# A minibinder interface on a head decoration protein

The binder covers a surface of strands and adjoining loops on a head decoration protein from Alphaproteobacteria, where small hydrophobic side chains lie among polar and charged ones. All structures and binding outcomes described here come from computation, not measurement.

Target sequence: MAQRSRYTPSGRAQASRRADARGKLPVNSVAPAITGTATEGETLSLSTGTWSNTPDAYARIWKRDGVVISGATGATYVLTENDVGAVISGSVKATNLGVSAVANSNVTDEVAAAE

Starting binder, a two-helix design of 66 residues: SEEIEEMMKAAEEEFNENMDSIEKMMEKAKKSGSARARRIYRALMNQYFDTREHYEEQMEQLEEMQ

Structure prediction before any mutation:
Amino acid sequence: MAQRSRYTPSGRAQASRRADARGKLPVNSVAPAITGTATEGETLSLSTGTWSNTPDAYARIWKRDGVVISGATGATYVLTENDVGAVISGSVKATNLGVSAVANSNVTDEVAAAE
Amino acid sequence: SEEIEEMMKAAEEEFNENMDSIEKMMEKAKKSGSARARRIYRALMNQYFDTREHYEEQMEQLEEMQ
Repeated sequence: MAQRSRYTPSGRAQASRRADARGKLPVNSVAPAITGTATEGETLSLSTGTWSNTPDAYARIWKRDGVVISGATGATYVLTENDVGAVISGSVKATNLGVSAVANSNVTDEVAAAE
Repeated sequence: SEEIEEMMKAAEEEFNENMDSIEKMMEKAKKSGSARARRIYRALMNQYFDTREHYEEQMEQLEEMQ
């Protein structure tokens, strides 16, 4: 996406001041963690980890073999047949008043087929 | 400002730690040489480039705050 940075919201109204770039940077002290059984049909959970400066928002991305799984942005992810043989990982973006940082989770074992 | 410079330093330190961790995992996977290990290595390569891209975006954001 070319030229995205020129849409930076300089001069925004007061309602958007929580996204003010003056927030303190979240720093990850405990990595996000994927837990659960890596087997087709099972549900994995991705924790946010622990962050300094009290983030006001978290965003999650799930990845199959390091490639973003489109639409998978929840705290949980249900493993499908498309995941069998792949490894699952994720990342968490923590935001504090418009200042963001990203941390990566562990990588699971290969997802086993059901049964 | 001093606050922004502190945030940039913290972001750089975290980035370096993340990259070092990814590189160590990539080296371990490379030593194995199995088909499974190559799949894991590709996942780590993608994570490596995503981490760098996120860092570059983060630094751009912080620079615009100055």

Each candidate carries substitutions in the binder and is compared with the reference, the best design up to that point.

## Helix 1 and the target's Lys63 and Asp65

The first candidate carries S21D in helix 1. The starting design cannot be placed reliably on the target, so Ser21 has no assignable partners. The substitution is predicted to stabilize the complex and enters the reference. Asp21 makes no consistent contact with the target, leaving the gain unexplained by the interface.

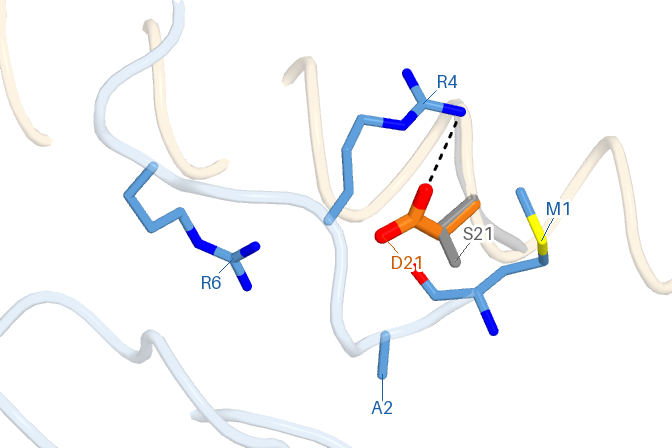
S21D near target Met1, Ala2, Arg4 and Arg6, with the old binder overlaid on the new pose (old side chain gray, new one orange, target residues blue). Throughout, dashed lines are the polar contacts of just the one model drawn; the text goes by what most predictions agree on, which may be fewer bonds.

D50I replaces a helix 2 aspartate that forms a salt bridge with target Lys63. The candidate scores far below the reference and is dropped. It has no dependable binding pose, probably because isoleucine leaves the lysine's charge without a partner.

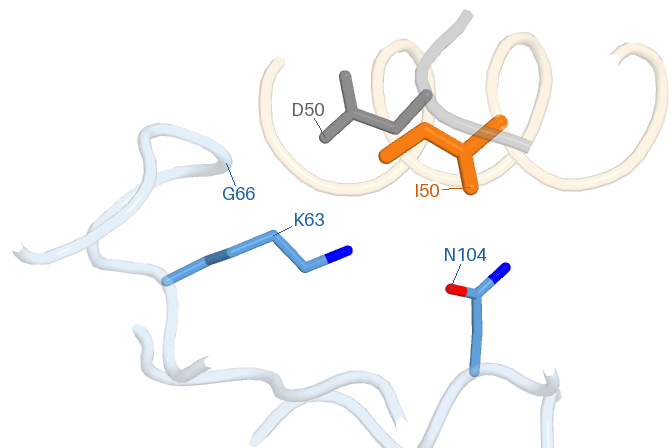
D50I with target Lys63, Gly66 and Asn104.

In E13D/R39Q/R42E, binder Glu13 has no lasting target contact, but both arginines pair with target Asp65. Arg39 also pairs with target Glu110, hydrogen-bonds to the Gly85 backbone and lies against Ala86 and Val87. The predicted effect is strongly negative, and the set is discarded. The pose becomes uncertain. Removing two positive charges and adding a negative one beside an acidic patch is a likely cause, although no single substitution can be blamed.

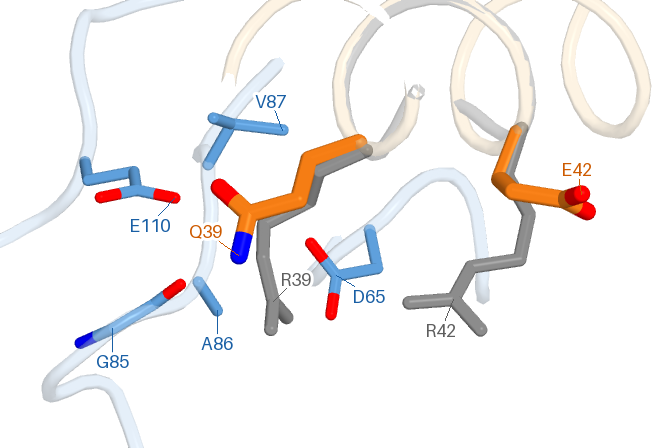
R39Q and R42E overlaid on the reference pose, with target Asp65, Gly85, Val87 and Glu110.

## The strand around target Val102 and the loop around Asp109

H54Y changes a helix 2 histidine that rests against target Val102. This candidate is predicted to bind more tightly and becomes the reference. Tyr54 keeps that contact, extends over target Ala101 and hydrogen-bonds to the backbone of Ser100 and Ala101. A longer aromatic side chain with a polar tip appears to suit a strand offering both small hydrophobic groups and exposed backbone.

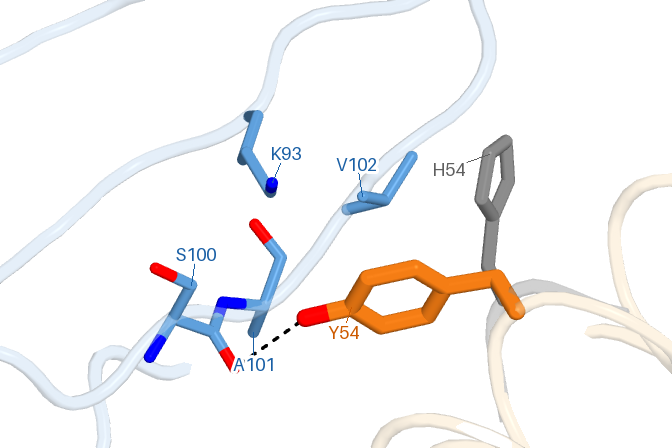
H54Y with target Ser100, Ala101 and Val102.

Binder Asn18, in helix 1, hydrogen-bonds to target Arg12, and N18Q lengthens it by one methylene. The change is computed to be favorable and is kept. Gln18 bonds instead to target Asn104 and the Val102 backbone, suggesting that the extra reach brings its amide to the strand. Binder Arg36 also gains a contact with target Glu110.

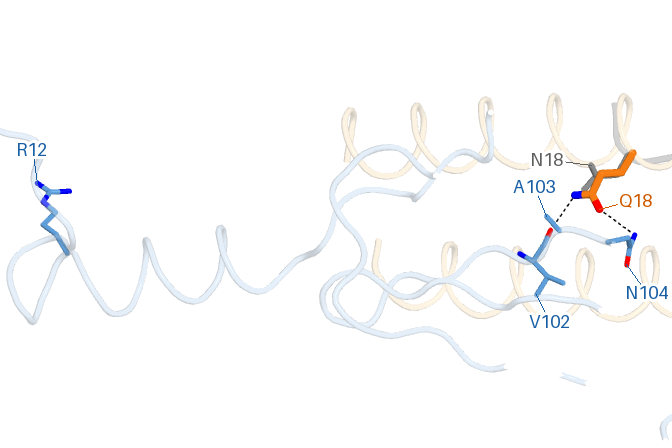
N18Q with target Arg12, Val102 and Asn104.

R36Y/A43V/E60A alters three helix 2 positions. Arg36 pairs with target Asp109 and touches Glu110, Ala43 touches target Asp65, and Glu60 has no regular partner. The candidate scores about level with the reference and is not adopted. Tyr36 lies against target Tyr7, Val87, Asp109 and Glu110 and bonds to the Thr108 backbone. Val43 adds target Gly66, binder Ile40 gains target Val87 and Val107, and Ala60 stays uninvolved. These gains may be offset by the loss of the salt bridge, of the bond from binder Gln18 to target Asn104, and of some binder Arg39 contacts.

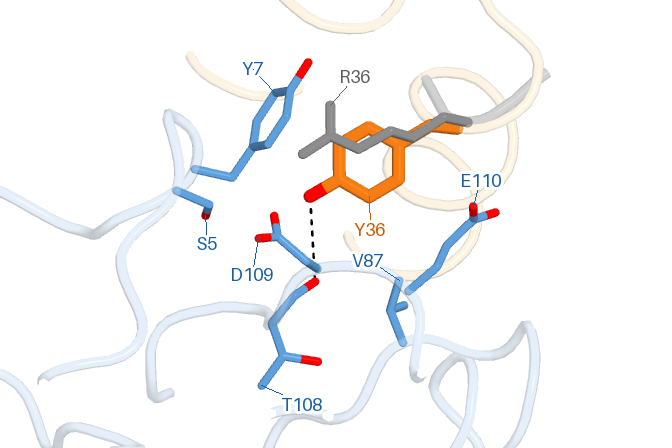
R36Y with target Tyr7, Val87, Thr108, Asp109 and Glu110, the old binder overlaid on the new pose.

Y54L puts leucine in place of the tyrosine covering target Ala101 and Val102. It is predicted to destabilize the complex greatly, so tyrosine stays. Leu54 reaches only Val102, which suggests that hydrophobicity cannot replace the ring's length and hydroxyl.

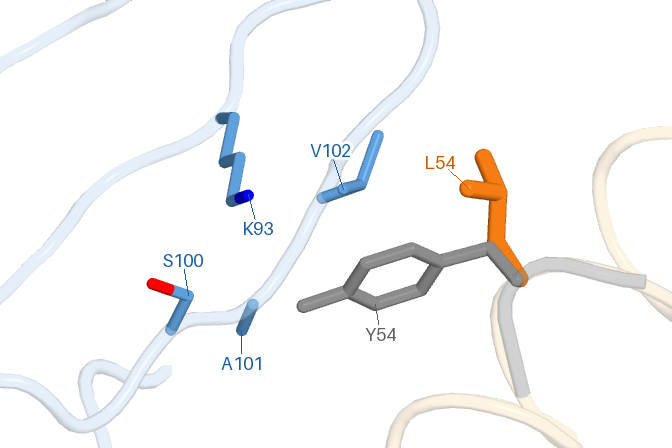
Y54L with target Ser100, Ala101 and Val102.

Q47P substitutes a helix 2 glutamine lying against target Asn104. The result is computed to be highly unfavorable and is rejected. No reliable pose remains. Proline lacks the backbone NH that a helix needs and probably distorts this part of the binding face.

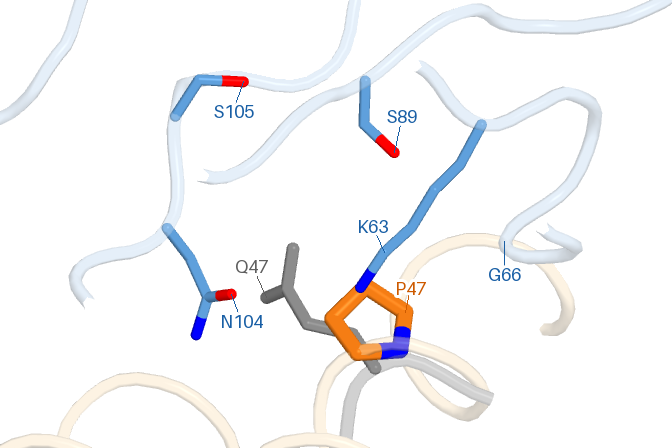
Q47P overlaid on the reference pose, with target Lys63, Ser89 and Asn104.

## Peripheral contacts and the strand's side chains

S1Q/R42N/L44I changes three binder residues that only graze the target, at Arg22, Asp65 and Val107 respectively. The candidate is predicted to bind more weakly and is set aside. Gln1 and Asn42 make no persistent contact, while Ile44 meets target Tyr7. Despite new contacts elsewhere, including a salt bridge from binder Glu17 to target Arg17, binder Gln18 loses target Asn104 and binder Ala43 loses target Asp65. The cost cannot be assigned to one substitution.

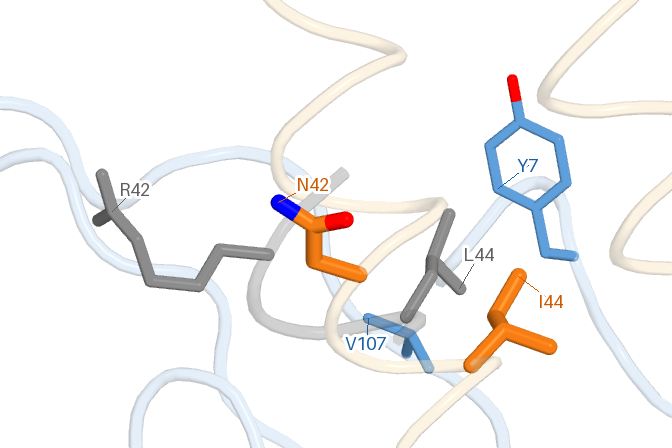
L44I and R42N with target Tyr7 and Val107.

Y54N tests a small polar residue at the position covering target Ala101 and Val102. It scores far below the reference, which keeps Tyr54. The pose shifts, and Asn54 touches only Val102. Histidine, leucine and asparagine all miss Ala101, so tyrosine's reach is a plausible source of its advantage.

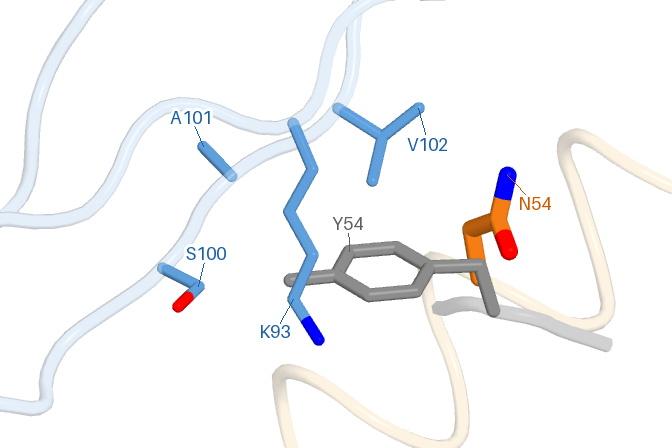
Y54N with target Ser100, Ala101 and Val102.

E14L replaces a helix 1 glutamate in contact with target Val27. The predicted effect is negative, and the change is not kept. The binder adopts a different pose, with Leu14 along the target stretch from Asn28 to Ala31. The branched side chain may fit poorly at the original site.

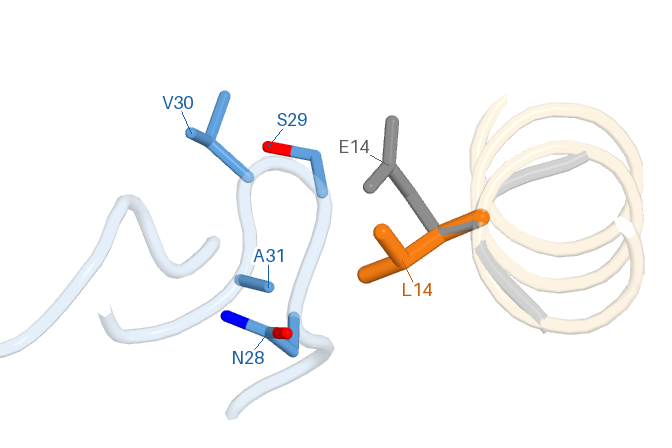
E14L with target Asn28, Ser29, Val30 and Ala31, the old binder overlaid on the new pose.

R42H exchanges an arginine that in this reference only brushes target Asp65. Predicted binding is essentially unchanged, and the reference stands. His42 makes the same marginal contact, so a full positive charge seems dispensable here.

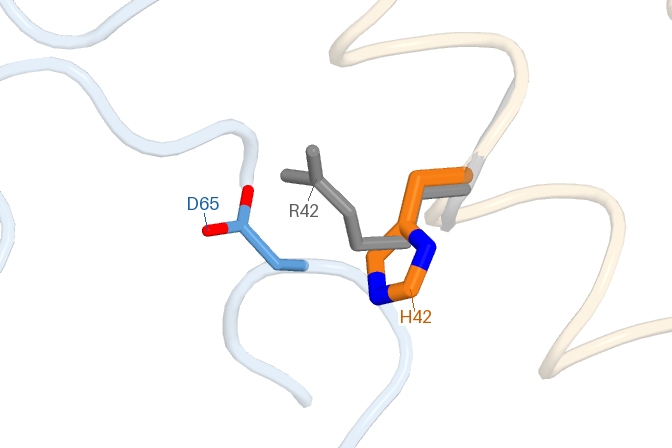
R42H with target Asp65.

Binder Thr51 hydrogen-bonds to target Asn104, and T51N swaps its hydroxyl for an amide. The substitution is computed to be neutral and is not carried forward. Asn51 preserves the bond. Binder Gln61 gains a bond to the target Ser100 backbone while binder Gln18 loses its bond to target Asn104, perhaps an even trade.

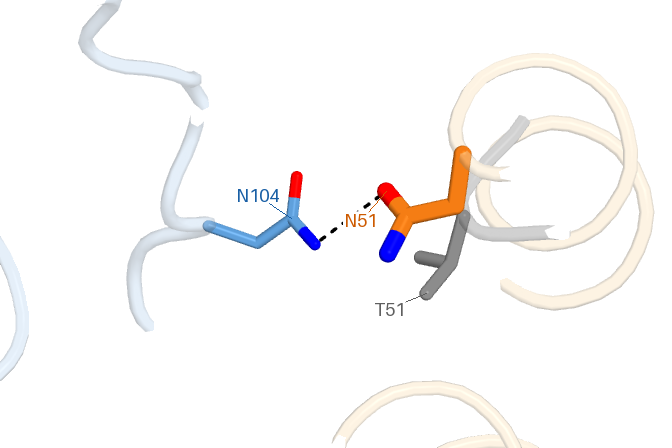
T51N with target Asn104.

## The target loops facing both helices

R36Y/A43V/N46H again replaces Arg36, the partner of target Asp109 and Glu110, and Ala43, beside target Asp65. It also changes Asn46, which bonds to the target Asp65 backbone and touches Gly66. The set is predicted to stabilize the complex and becomes the reference.

In a shifted pose, Tyr36 bonds to the target Thr108 backbone and lies along Asp109 and Glu110. Val43 covers target Asp65 and Gly66, and His46 covers Gly66 and Val67. Binder Ile40 gains target Val87 and Val107, while Gln18 and Arg39 lose target Asn104 and Gly85, respectively. The earlier, neutral set had E60A in place of N46H, so His46 may contribute, but it is never tested alone.

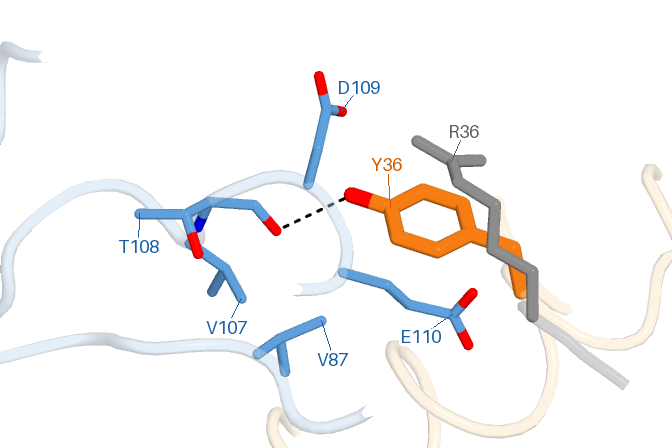
R36Y with target Val87, Val107, Thr108, Asp109 and Glu110.

M7W/Y36N/Q47T involves Met7, which contacts target Lys24 and Leu25, Tyr36 on the target's Thr108 loop, and Gln47 beside target Asn104. The candidate scores below the reference and is dropped. The pose shifts: Trp7 meets target Gly23 and Lys24, Thr47 keeps Asn104, and Asn36 has no stable contact. Binder Ile40 and Val43 also lose target Val107 and Gly66, respectively. Reduced coverage of these loops may explain the decline, though the substitutions are not separated.

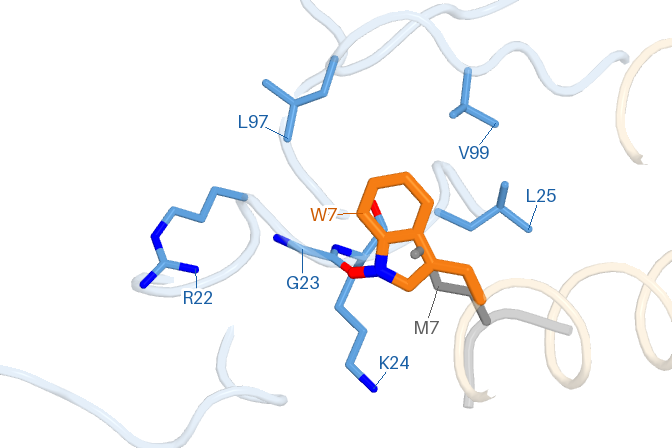
M7W with target Gly23, Lys24, Leu25 and Val99.

In Q18F/Q58D/Q61T, Gln18 and Gln58 bond to the backbone of target Val102 and Ser100, respectively, and Gln61 lightly touches target Gly98. The candidate is predicted to bind much more weakly and is rejected. It takes a different pose, in which Asp58 bonds to target Tyr7, Phe18 grazes that residue and Thr61 has no consistent partner. The glutamines' backbone bonds probably help to position the binder along the strand.

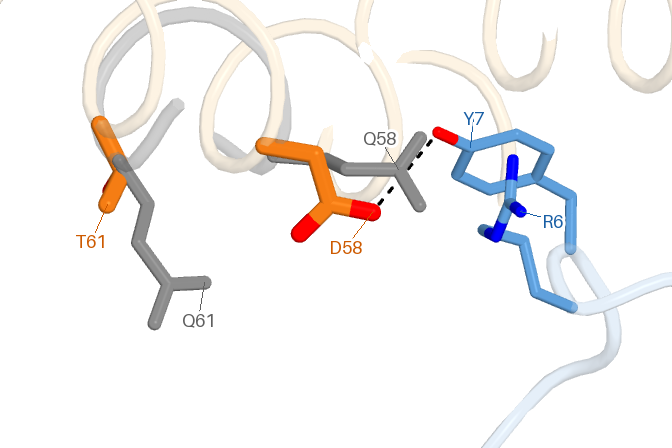
Q58D and Q61T with target Arg6 and Tyr7, the old binder overlaid on the new pose.

I22K places a charge at a helix 1 position with only slight contact to target Asn104. It is computed to be very unfavorable, and Ile22 is retained. The binder can no longer be placed with confidence. So small a contact does not account for this, and the isoleucine may instead help hold the helices together.

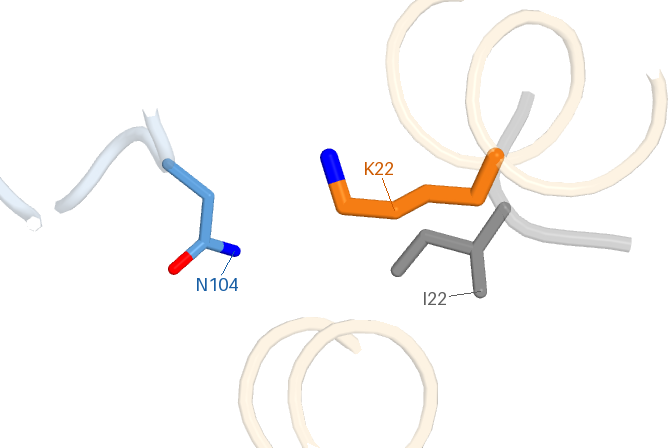
I22K with target Asn104.

E14M replaces the glutamate that now just grazes target Val27 and Asn28. The candidate scores about the same as the reference and is not adopted. With a shift in pose, Met14 settles against target Val27 and Ala101, and binder Met7 gains target Val99 as binder Met65 loses it. The unbranched chain seems better accommodated than leucine, although the two are tested in different references.

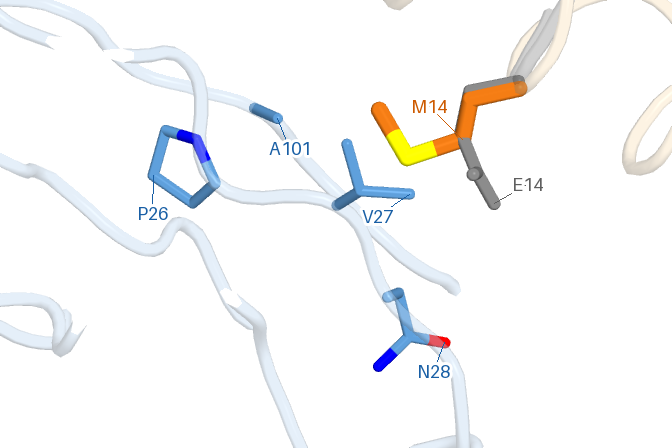
E14M with target Pro26, Val27, Asn28 and Ala101, the old binder overlaid on the new pose.

E14M/I40V/Q47M combines that substitution with changes at Ile40, which contacts target Val87 and Val107, and Gln47, which contacts target Asn104. The predicted effect is positive, and all three are kept. The pose shifts, and Met14 spans target Val27, Asn28 and Ala101. Val40 retains target Val107, binder Val43 takes over target Val87, and Met47 remains against target Asn104. Binder Gln18 bonds to both the side chain and backbone of Asn104, while binder Met65 loses target Val99. Since E14M alone is neutral, the gain likely requires I40V, Q47M or both, perhaps by letting the helices seat more closely.

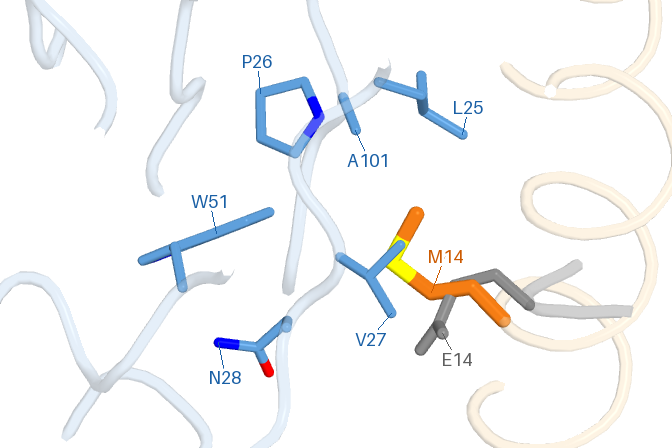
E14M with target Leu25, Val27, Asn28, Trp51 and Ala101.

## What the target surface favors

The best design carries E14M/N18Q/S21D/R36Y/I40V/A43V/N46H/Q47M/H54Y. It scores far above the starting design, and its interface is predicted with confidence.

Best binder sequence: SEEIEEMMKAAEEMFNEQMDDIEKMMEKAKKSGSAYARRVYRVLMHMYFDTREYYEEQMEQLEEMQ

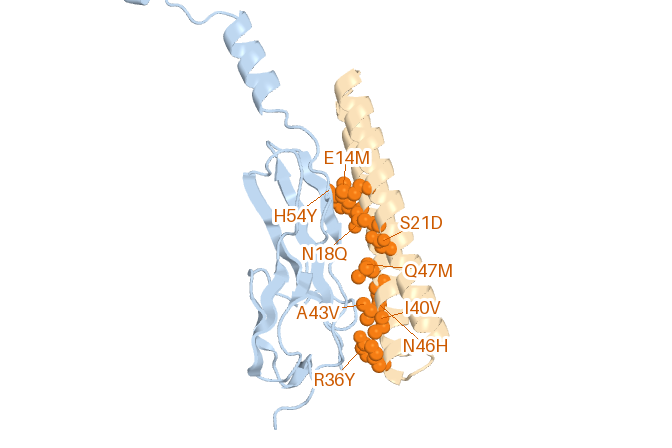
The whole complex, with the target pale blue, the binder pale orange and side chains that differ from the start as orange spheres.

Along the target strand from Ser100 to Asn104, the predictions favor side chains long enough to hydrogen-bond to the backbone: binder Tyr54, Gln18 and, with less direct evidence, Gln58. Position 51 accepts threonine or asparagine opposite target Asn104. They also favor complementary charges, with binder Asp50 facing target Lys63 and binder Arg39 facing target Asp65 and Glu110, although Arg39 is changed only within a set.

Hydrophobic and aromatic residues complete the modelled interface. Binder Met7 and Met14 cover target Leu25, Val27, Val99 and Ala101, and Met47 lies against target Asn104. Binder Tyr36, Val40, Val43 and His46 cover the loops bearing target Gly66, Val87 and Val107. Those introduced here are favorable in combination, with no individual benefit established. Binder Asp21 is favored without any evident contact.

The predictions argue against shorter side chains at binder position 54, isoleucine at 50, proline at 47, lysine at 22 and leucine at 14. They also disfavor the sets that strip positive charge from beside target Asp65 or remove the glutamines bonded to the target strand.